# Nanobody variants against an EssD-like domain protein

The target was a type VII secretion system protein EssD-like domain-containing protein from Eubacteriales: MNGGVFETYSSLDSLGRCGVAFANVCKETMPTEPRGEIGSVKPTGWHTVRYDDLIDGMYLYNRCHLIGYQLTGENANDRNLITGTRFLNMEGMLPFENMVADYVEETGNHVLYRVTPDFQGNELVARGVQMEGYSVEDNGAGICFNVYAYNIQPGIEIDYLTGDSRRVG

The starting binder was a 117-residue nanobody (VHH): QLQLVESGGGLVQAGGSMRLSCAASGFTLTDRVGWHRQAPGKQRELVAKIRDGRIFYDDSVKGRFTISRDNTKNTVYLQMNSLKVEDTAVYYCAADVDGDPDLVSYWGQGTQVTVSS

In silico complex, binder last:
């Protein structure tokens, strides 16, 4: 892999779980087409389950891109999709994805962006994700973060071994 | 049904002005809206956007184009002045859709702007 434009998604492990996703995000990696359907992908630990009174948007789990579609155009890639809560997706990951996307669109610069899912033991659902971003041309002045976003949903207990869930209390 | 519909495009002579409109239906526009354009054979490029109270313009249009939003009409506008032949493109509006579990940004079908010399 050269030091220019790249995107890499680790091979799935023996349990079918994602590894590190890493890209040099730039205008060239960003999509030129609307996002397609992703419902055919079932990441490890996937359940279609609703908590209509607890979750805005109703469904507990989203197909969470490790590296967001808006950054690399990788939609239905099973090496880039995990079972994540709506809270992880909307509150944990999206703000950082938006920050990177806005920076790249406005500057034309590059952001090194790495997302590492945190799978414990033989658990099929990650406990969270580590997200790292670093803007290249300005030596991190525009983008420089290293954060951990928890794969949780307020009011819901998740069995990370299986993806099963239940209300707390 | 979620929809973004652009209007106002057409043929205009260089130096002229044109105002594009983009009306949203099925959802409420937020402060995350923008305009992009795609010239034949080129990739789609950012023209202008609003981001949480901040406005950004591409250098090629700064000073000539103005983006604005009318919350009462659920509409975003692009006022284009001092048009150049290089501004010829299909113009698309884009908006983030609040509450979408798949985090999808939505795009209109586009409106053609052709600037003749």
């Amino acid at each position: 892999m050269n030091g220019g434009v790249f995107e890499t998604y680790s091979s799935l492990d023996s349990l079918g779980r994602c590894g590190v996703a890493f890209a040099n995000v730039c205008k060239e990696t960003m999509p030129t087409e609307p996002r397609g359907e992703i419902g055919s992908v079932k990441p490890t630990g996937w359940h279609t389950v609703r908590y209509d009174d607890l979750i805005d948007g109703m469904y507990l789990y989203n197909r969470c891109h490790l590296i967001g579609y808006q950054l690399t155009g990788e939609n239905a890639n099973d090496r880039n999709l995990i079972t994540g809560t709506r809270f992880l997706n909307m509150e944990g990951m999206l703000p950082f994805e938006n920050m990177v996307a806005d920076y790249v669109e406005e500057t034309g610069n590059h952001v090194l962006y790495r997302v590492t899912p945190d799978f414990q033991g033989n658990e099929l659902v990650a406990r969270g994700v580590q997200m790292e971003g670093y803007s290249v041309e300005d030596n991190g002045a525009g983008i420089c973060f290293n954060v951990y976003a928890y794969n949780i949903q307020p009011g819901i207990e998740i069995d990370y071994l299986t993806g099963d869930s239940r209300r707390v209390g | 049904q979620l929809q973004l519909v652009e209007s106002g495009g057409g043929l205009v002579q260089a130096g002229g002005s044109m105002r594009l409109s983009c009306a949203a239906s099925g959802f409420t526009l937020t402060d995350r809206v923008g305009w992009h354009r795609q010239a034949p054979g080129k990739q789609r490029e950012l023209v202008a956007k609003i981001r949480d109270g901040r406005i950004f313009y591409d250098d090629s249009v700064k000073g000539r184009f103005t983006i604005s939003r009318d919350n009462t009409k659920n509409t975003v506008y692009l006022q284009m002045n001092s048009l150049k032949v290089e501004d010829t493109a299909v113009y698309y509006c884009a908006a983030d859709v609040d509450g979408d579990p798949d985090l999808v940004s939505y795009w209109g079908q586009g409106t053609q702007v052709t600037v003749s010399s």

The site had an acidic side and a more mixed side. On the first, the target's helical residues D102, E105 and E106 faced binder R32, K49, R51 and R54, with binder L46 and F56 packed alongside. On the second, CDR3 reached target R35, R86, N89, M90 and L94. Both chains started with an aspartate at position 102, and numbering is sequential along each chain, with no antibody scheme.

All structures and binding outcomes here were predicted by computer, and none was measured. Each step made one substitution in the running best, initially the starting binder.

## 1. G99E

Should the binder carry G99E, its affinity for the target was predicted to fall. G99 in CDR3 had made a backbone hydrogen bond to target R86, and the variant could not be placed reliably. In this pose, the loop may have needed glycine's flexibility or small size.

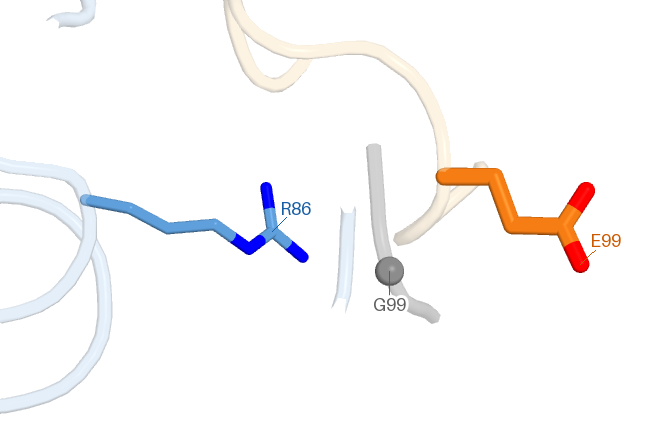
G99E beside target R86, with the old residue in gray, the new side chain in orange and the target in blue. Only one of the repeated predictions is pictured each time, with dashes for its possible hydrogen bonds; the text goes by what most predictions agree on, which may be fewer bonds.

## 2. F56Q

Modelling F56Q suggested poorer binding to the target. F56 in CDR2 had rested against target E106, and no dependable pose emerged with glutamine. A flexible amide probably covered the glutamate's carbon chain less well than a flat ring.

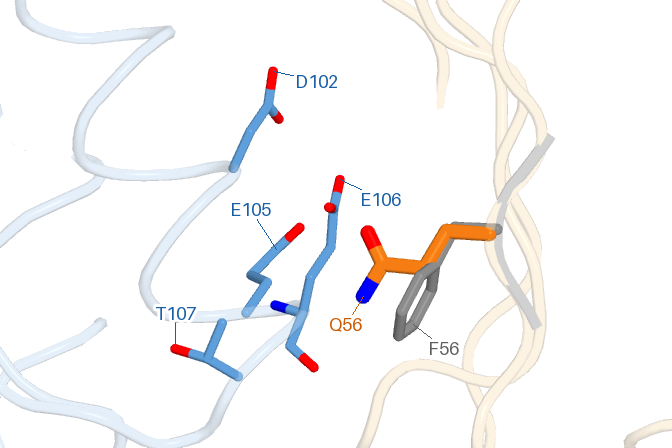
F56Q laid onto the earlier pose, near target D102, E105, E106 and T107.

## 3. P101E

As a variant of the running best, P101E was a weaker predicted binder. The backbone of P101 in CDR3 had hydrogen-bonded to target N89, whereas the variant's placement was uncertain. Proline's rigid ring may have held the loop in shape for that bond.

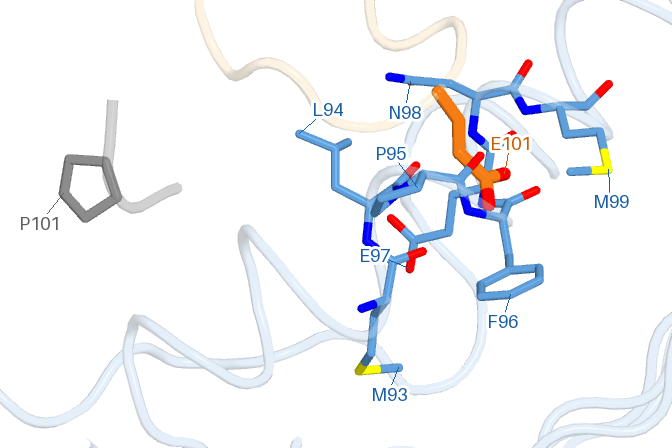
P101E laid onto the earlier pose, with target residues M93 through M99.

## 4. R32L

With R32L, affinity was expected to drop. R32 in CDR1 had lain against target N98 and formed a salt bridge with target D102. The leucine variant had no trustworthy pose, plausibly because a short, uncharged side chain could not pair with the acidic helix.

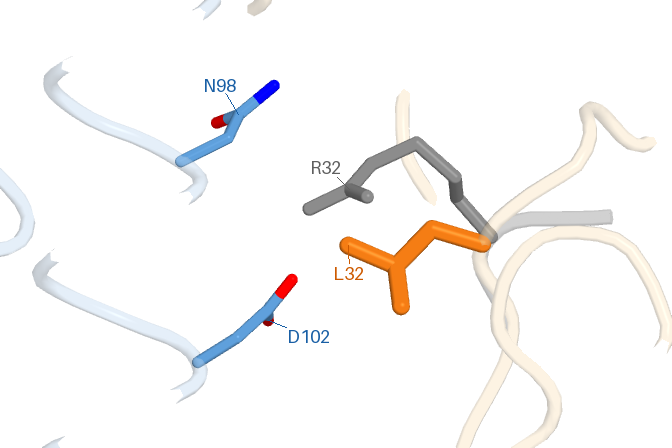
R32L laid onto the earlier pose, beside target N98 and D102.

## 5. F56K

The prediction for F56K pointed to poorer binding. Lysine could in principle have paired with target E106, which the CDR2 phenylalanine had touched, but no convincing complex resulted. Together with F56Q, this suggested that the ring's packing mattered more here than polar contacts.

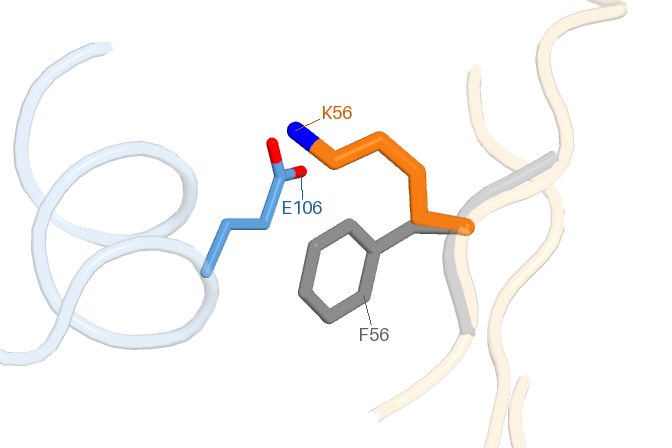
F56K laid onto the earlier pose, beside target E106.

## 6. R54K

Relative to the running best, R54K was a weaker binder in the model. R54 in CDR2 had formed a salt bridge with target E106, and lysine left the pose unresolved despite keeping the charge. Arginine's reach and broad guanidinium group may have been needed. The starting binder remained the running best.

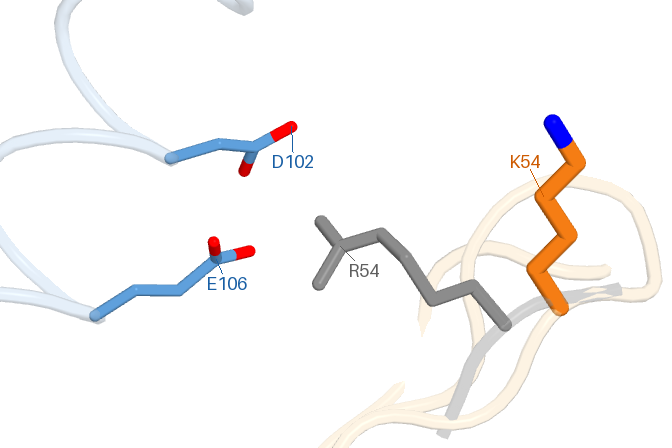
R54K with target D102 and E106.

## 7. D102A

Should the binder carry D102A, its affinity was predicted to rise. This CDR3 aspartate had formed a salt bridge with target R35, and alanine kept only the packing against it. The pose shifted: framework H36 gained a hydrogen bond to target E105, and binder V104 met target Q70. Binder P101 traded its backbone bond to target N89 for packing, while binder L103 left target N89 and M90.

Giving up the salt bridge may have let the binder settle more favorably as a whole. D102A was carried forward.

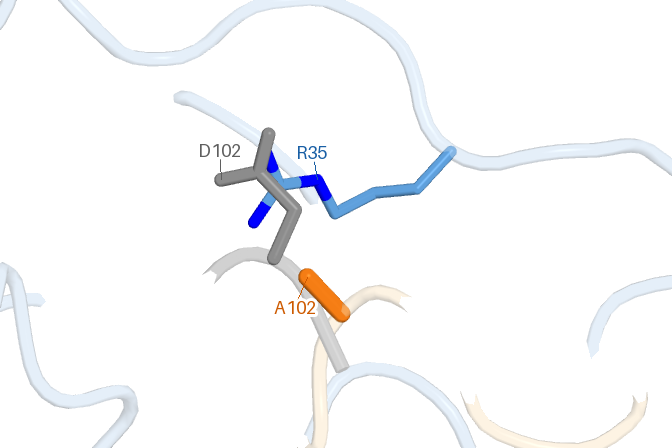
D102A beside target R35, with the old binder laid onto the new pose.

## 8. G99E

Modelling G99E on the D102A background suggested better binding. Binder G99 had by then only grazed target M90 and L94, whereas E99 made a backbone hydrogen bond to target R35. The pose shifted again, giving binder D100 its own backbone bond to R35, and binder D98 a salt bridge with target R86 and contact with M90. Binder P101, A102 and V104 lost their packing against target N89, R35 and Q70, respectively.

The same substitution had fared worse in step 1, so its effect depended on D102A. Since the glutamate formed no salt bridge, the benefit probably came from repositioning the loop. The running best became G99E/D102A.

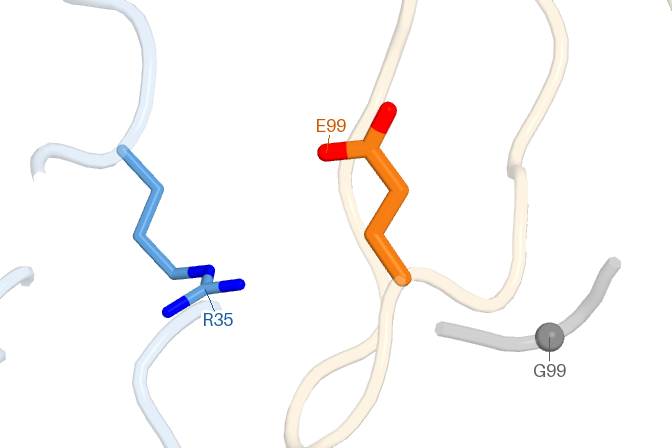
G99E beside target R35, with the old binder laid onto the new pose.

## 9. P101A

As a variant of the running best, P101A was a weaker predicted binder. Proline had nestled against target I38, N62 and R63. Alanine touched target N62, N89 and M90, and kept the backbone bond to N89 that was present again in this pose. Binder D100 gained a salt bridge with target R35 but lost its hydrogen bonds to R35 and N62. The proline ring likely both filled space and oriented its neighbor.

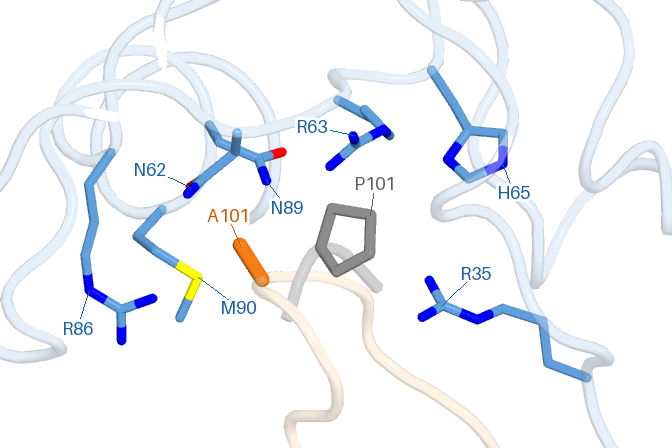
P101A among target R35, N62, R63, H65, R86, N89 and M90.

## 10. D98N

With D98N, computed affinity fell. The CDR3 aspartate had paired with target R86 and touched M90, while asparagine held no lasting contact. Binder E99 and D100 lost their backbone bonds to target R35, and D100 also lost its bond to target N62. New contacts, including a salt bridge from D100 to R35, apparently did not compensate. The substitution seemed to remove an anchor without supplying another.

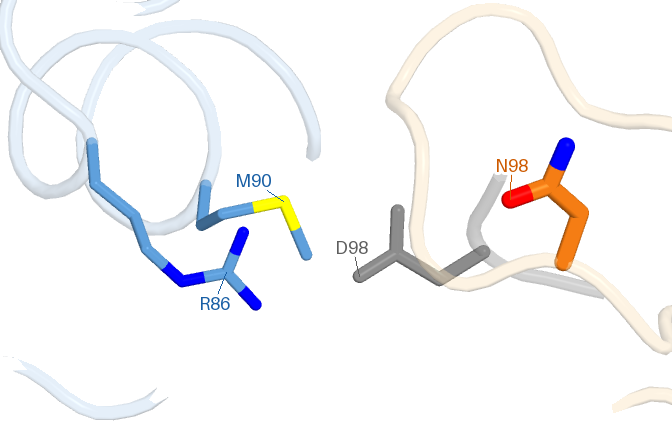
D98N with target R86 and M90.

## 11. R51K

The prediction for R51K indicated much poorer binding. R51 in CDR2 had bridged target D102 and E105, and the lysine variant could not be positioned with confidence. Charge alone was evidently insufficient, perhaps because lysine cannot spread hydrogen bonds as widely as arginine.

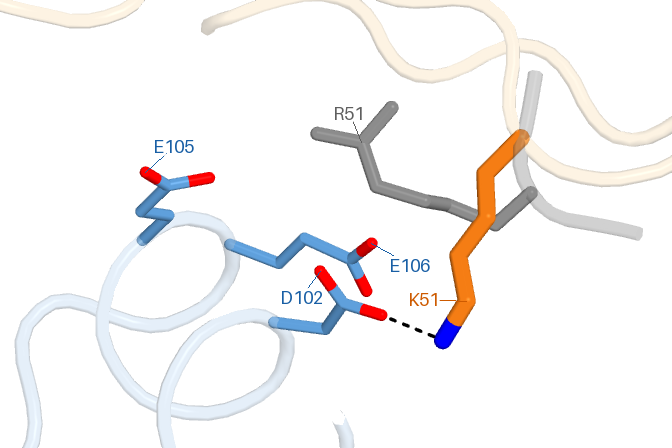
R51K with target D102, E105 and E106.

## 12. F56S

Against the running best, F56S was a far weaker binder in the model. Serine removed the ring that had covered target E106, and no reliable pose remained. As with glutamine and lysine, the likely cost was the loss of a broad packing surface.

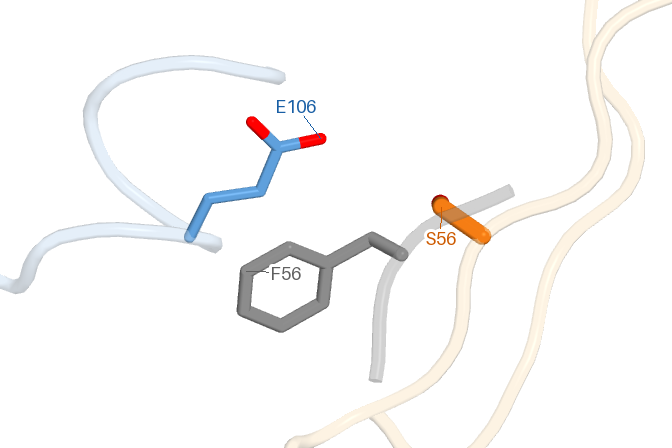
F56S beside target E106.

## 13. D31Y

Should the binder carry D31Y, its affinity was predicted to rise sharply. D31 in CDR1 had lacked a stable partner, whereas tyrosine lay against target M90. Binder R32 moved from target N98 and D102 to a salt bridge with E105, while binder R51 released E105 and gained packing and a hydrogen bond with target N98.

Aromatic rings pack well with methionine, and removing a negative charge near an acidic surface may also have helped. D31Y joined the running best.

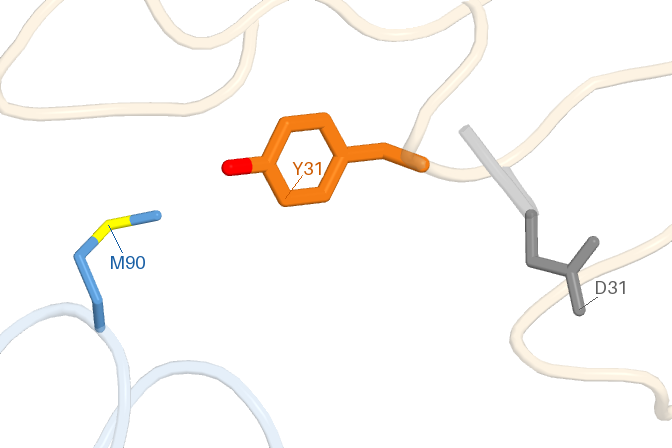
D31Y beside target M90, with the old binder laid onto the new pose.

## 14. D98Y

Modelling D98Y suggested better binding to the target. Tyrosine gave up the aspartate's salt bridge with target R86, but hydrogen-bonded to target N62, R86 and N89 and packed against R86 and M90. Binder P101 also gained contact with target H65. Unlike asparagine, tyrosine appeared to have the reach and surface to more than replace the charge. D98Y was kept.

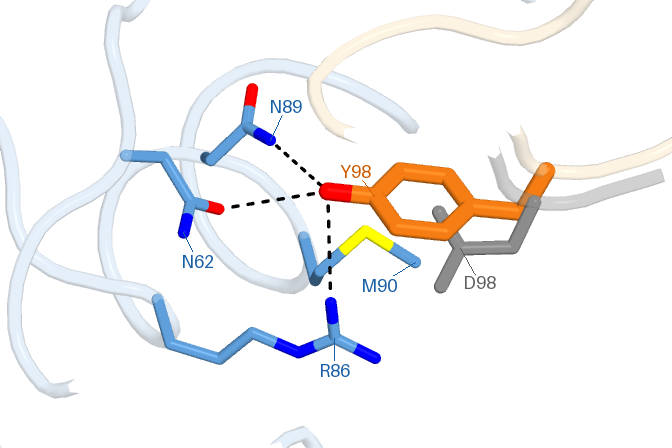
D98Y among target N62, R86, N89 and M90.

## 15. R51N

As a variant of the running best, R51N was a much weaker predicted binder. Arginine had packed against target N98 and D102, with a hydrogen bond to the first and a salt bridge to the second. Asparagine made only a hydrogen bond to target D102. Binder R32 picked up target Q70 and D102, while binder Y98 lost its packing against target R86. Taken with R51K, this suggested that the position needed arginine's shape as well as its charge.

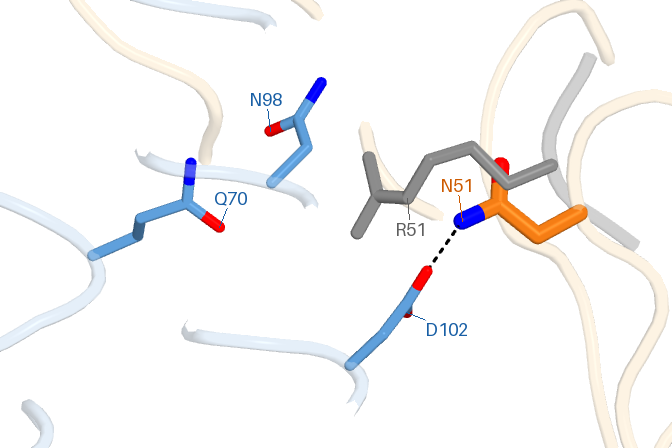
R51N with target Q70, N98 and D102.

## The best design and what the target favored

The best design, D31Y/D98Y/G99E/D102A, was predicted to bind far better than the start: QLQLVESGGGLVQAGGSMRLSCAASGFTLTYRVGWHRQAPGKQRELVAKIRDGRIFYDDSVKGRFTISRDNTKNTVYLQMNSLKVEDTAVYYCAADVYEDPALVSYWGQGTQVTVSS

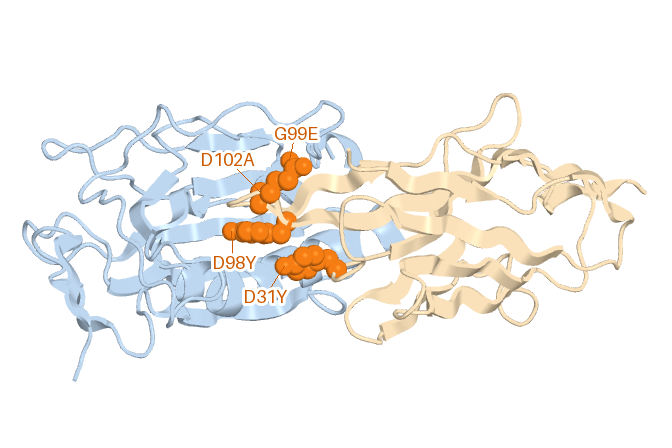
The final complex, with the target in pale blue, the binder in pale orange and the side chains that differ from the start as orange spheres.

Opposite target D102, E105 and E106, the predictions favored arginine at binder positions 32, 51 and 54 and phenylalanine at 56. Binder H36, L46 and K49 also contacted this helix, though they were never varied. Around target M90, the predictions favored tyrosines at binder positions 31 and 98, the latter adding hydrogen bonds to nearby polar residues. Elsewhere in CDR3 they favored proline at 101 and alanine over aspartate at 102, with glutamate at 99 helping only once that alanine was present.

The predictions argued against exchanging the binder's interface arginines for shorter side chains, even lysine at 51 or 54. They also disfavored polar replacements for F56, loss of the proline at 101, and a small neutral amide at 98.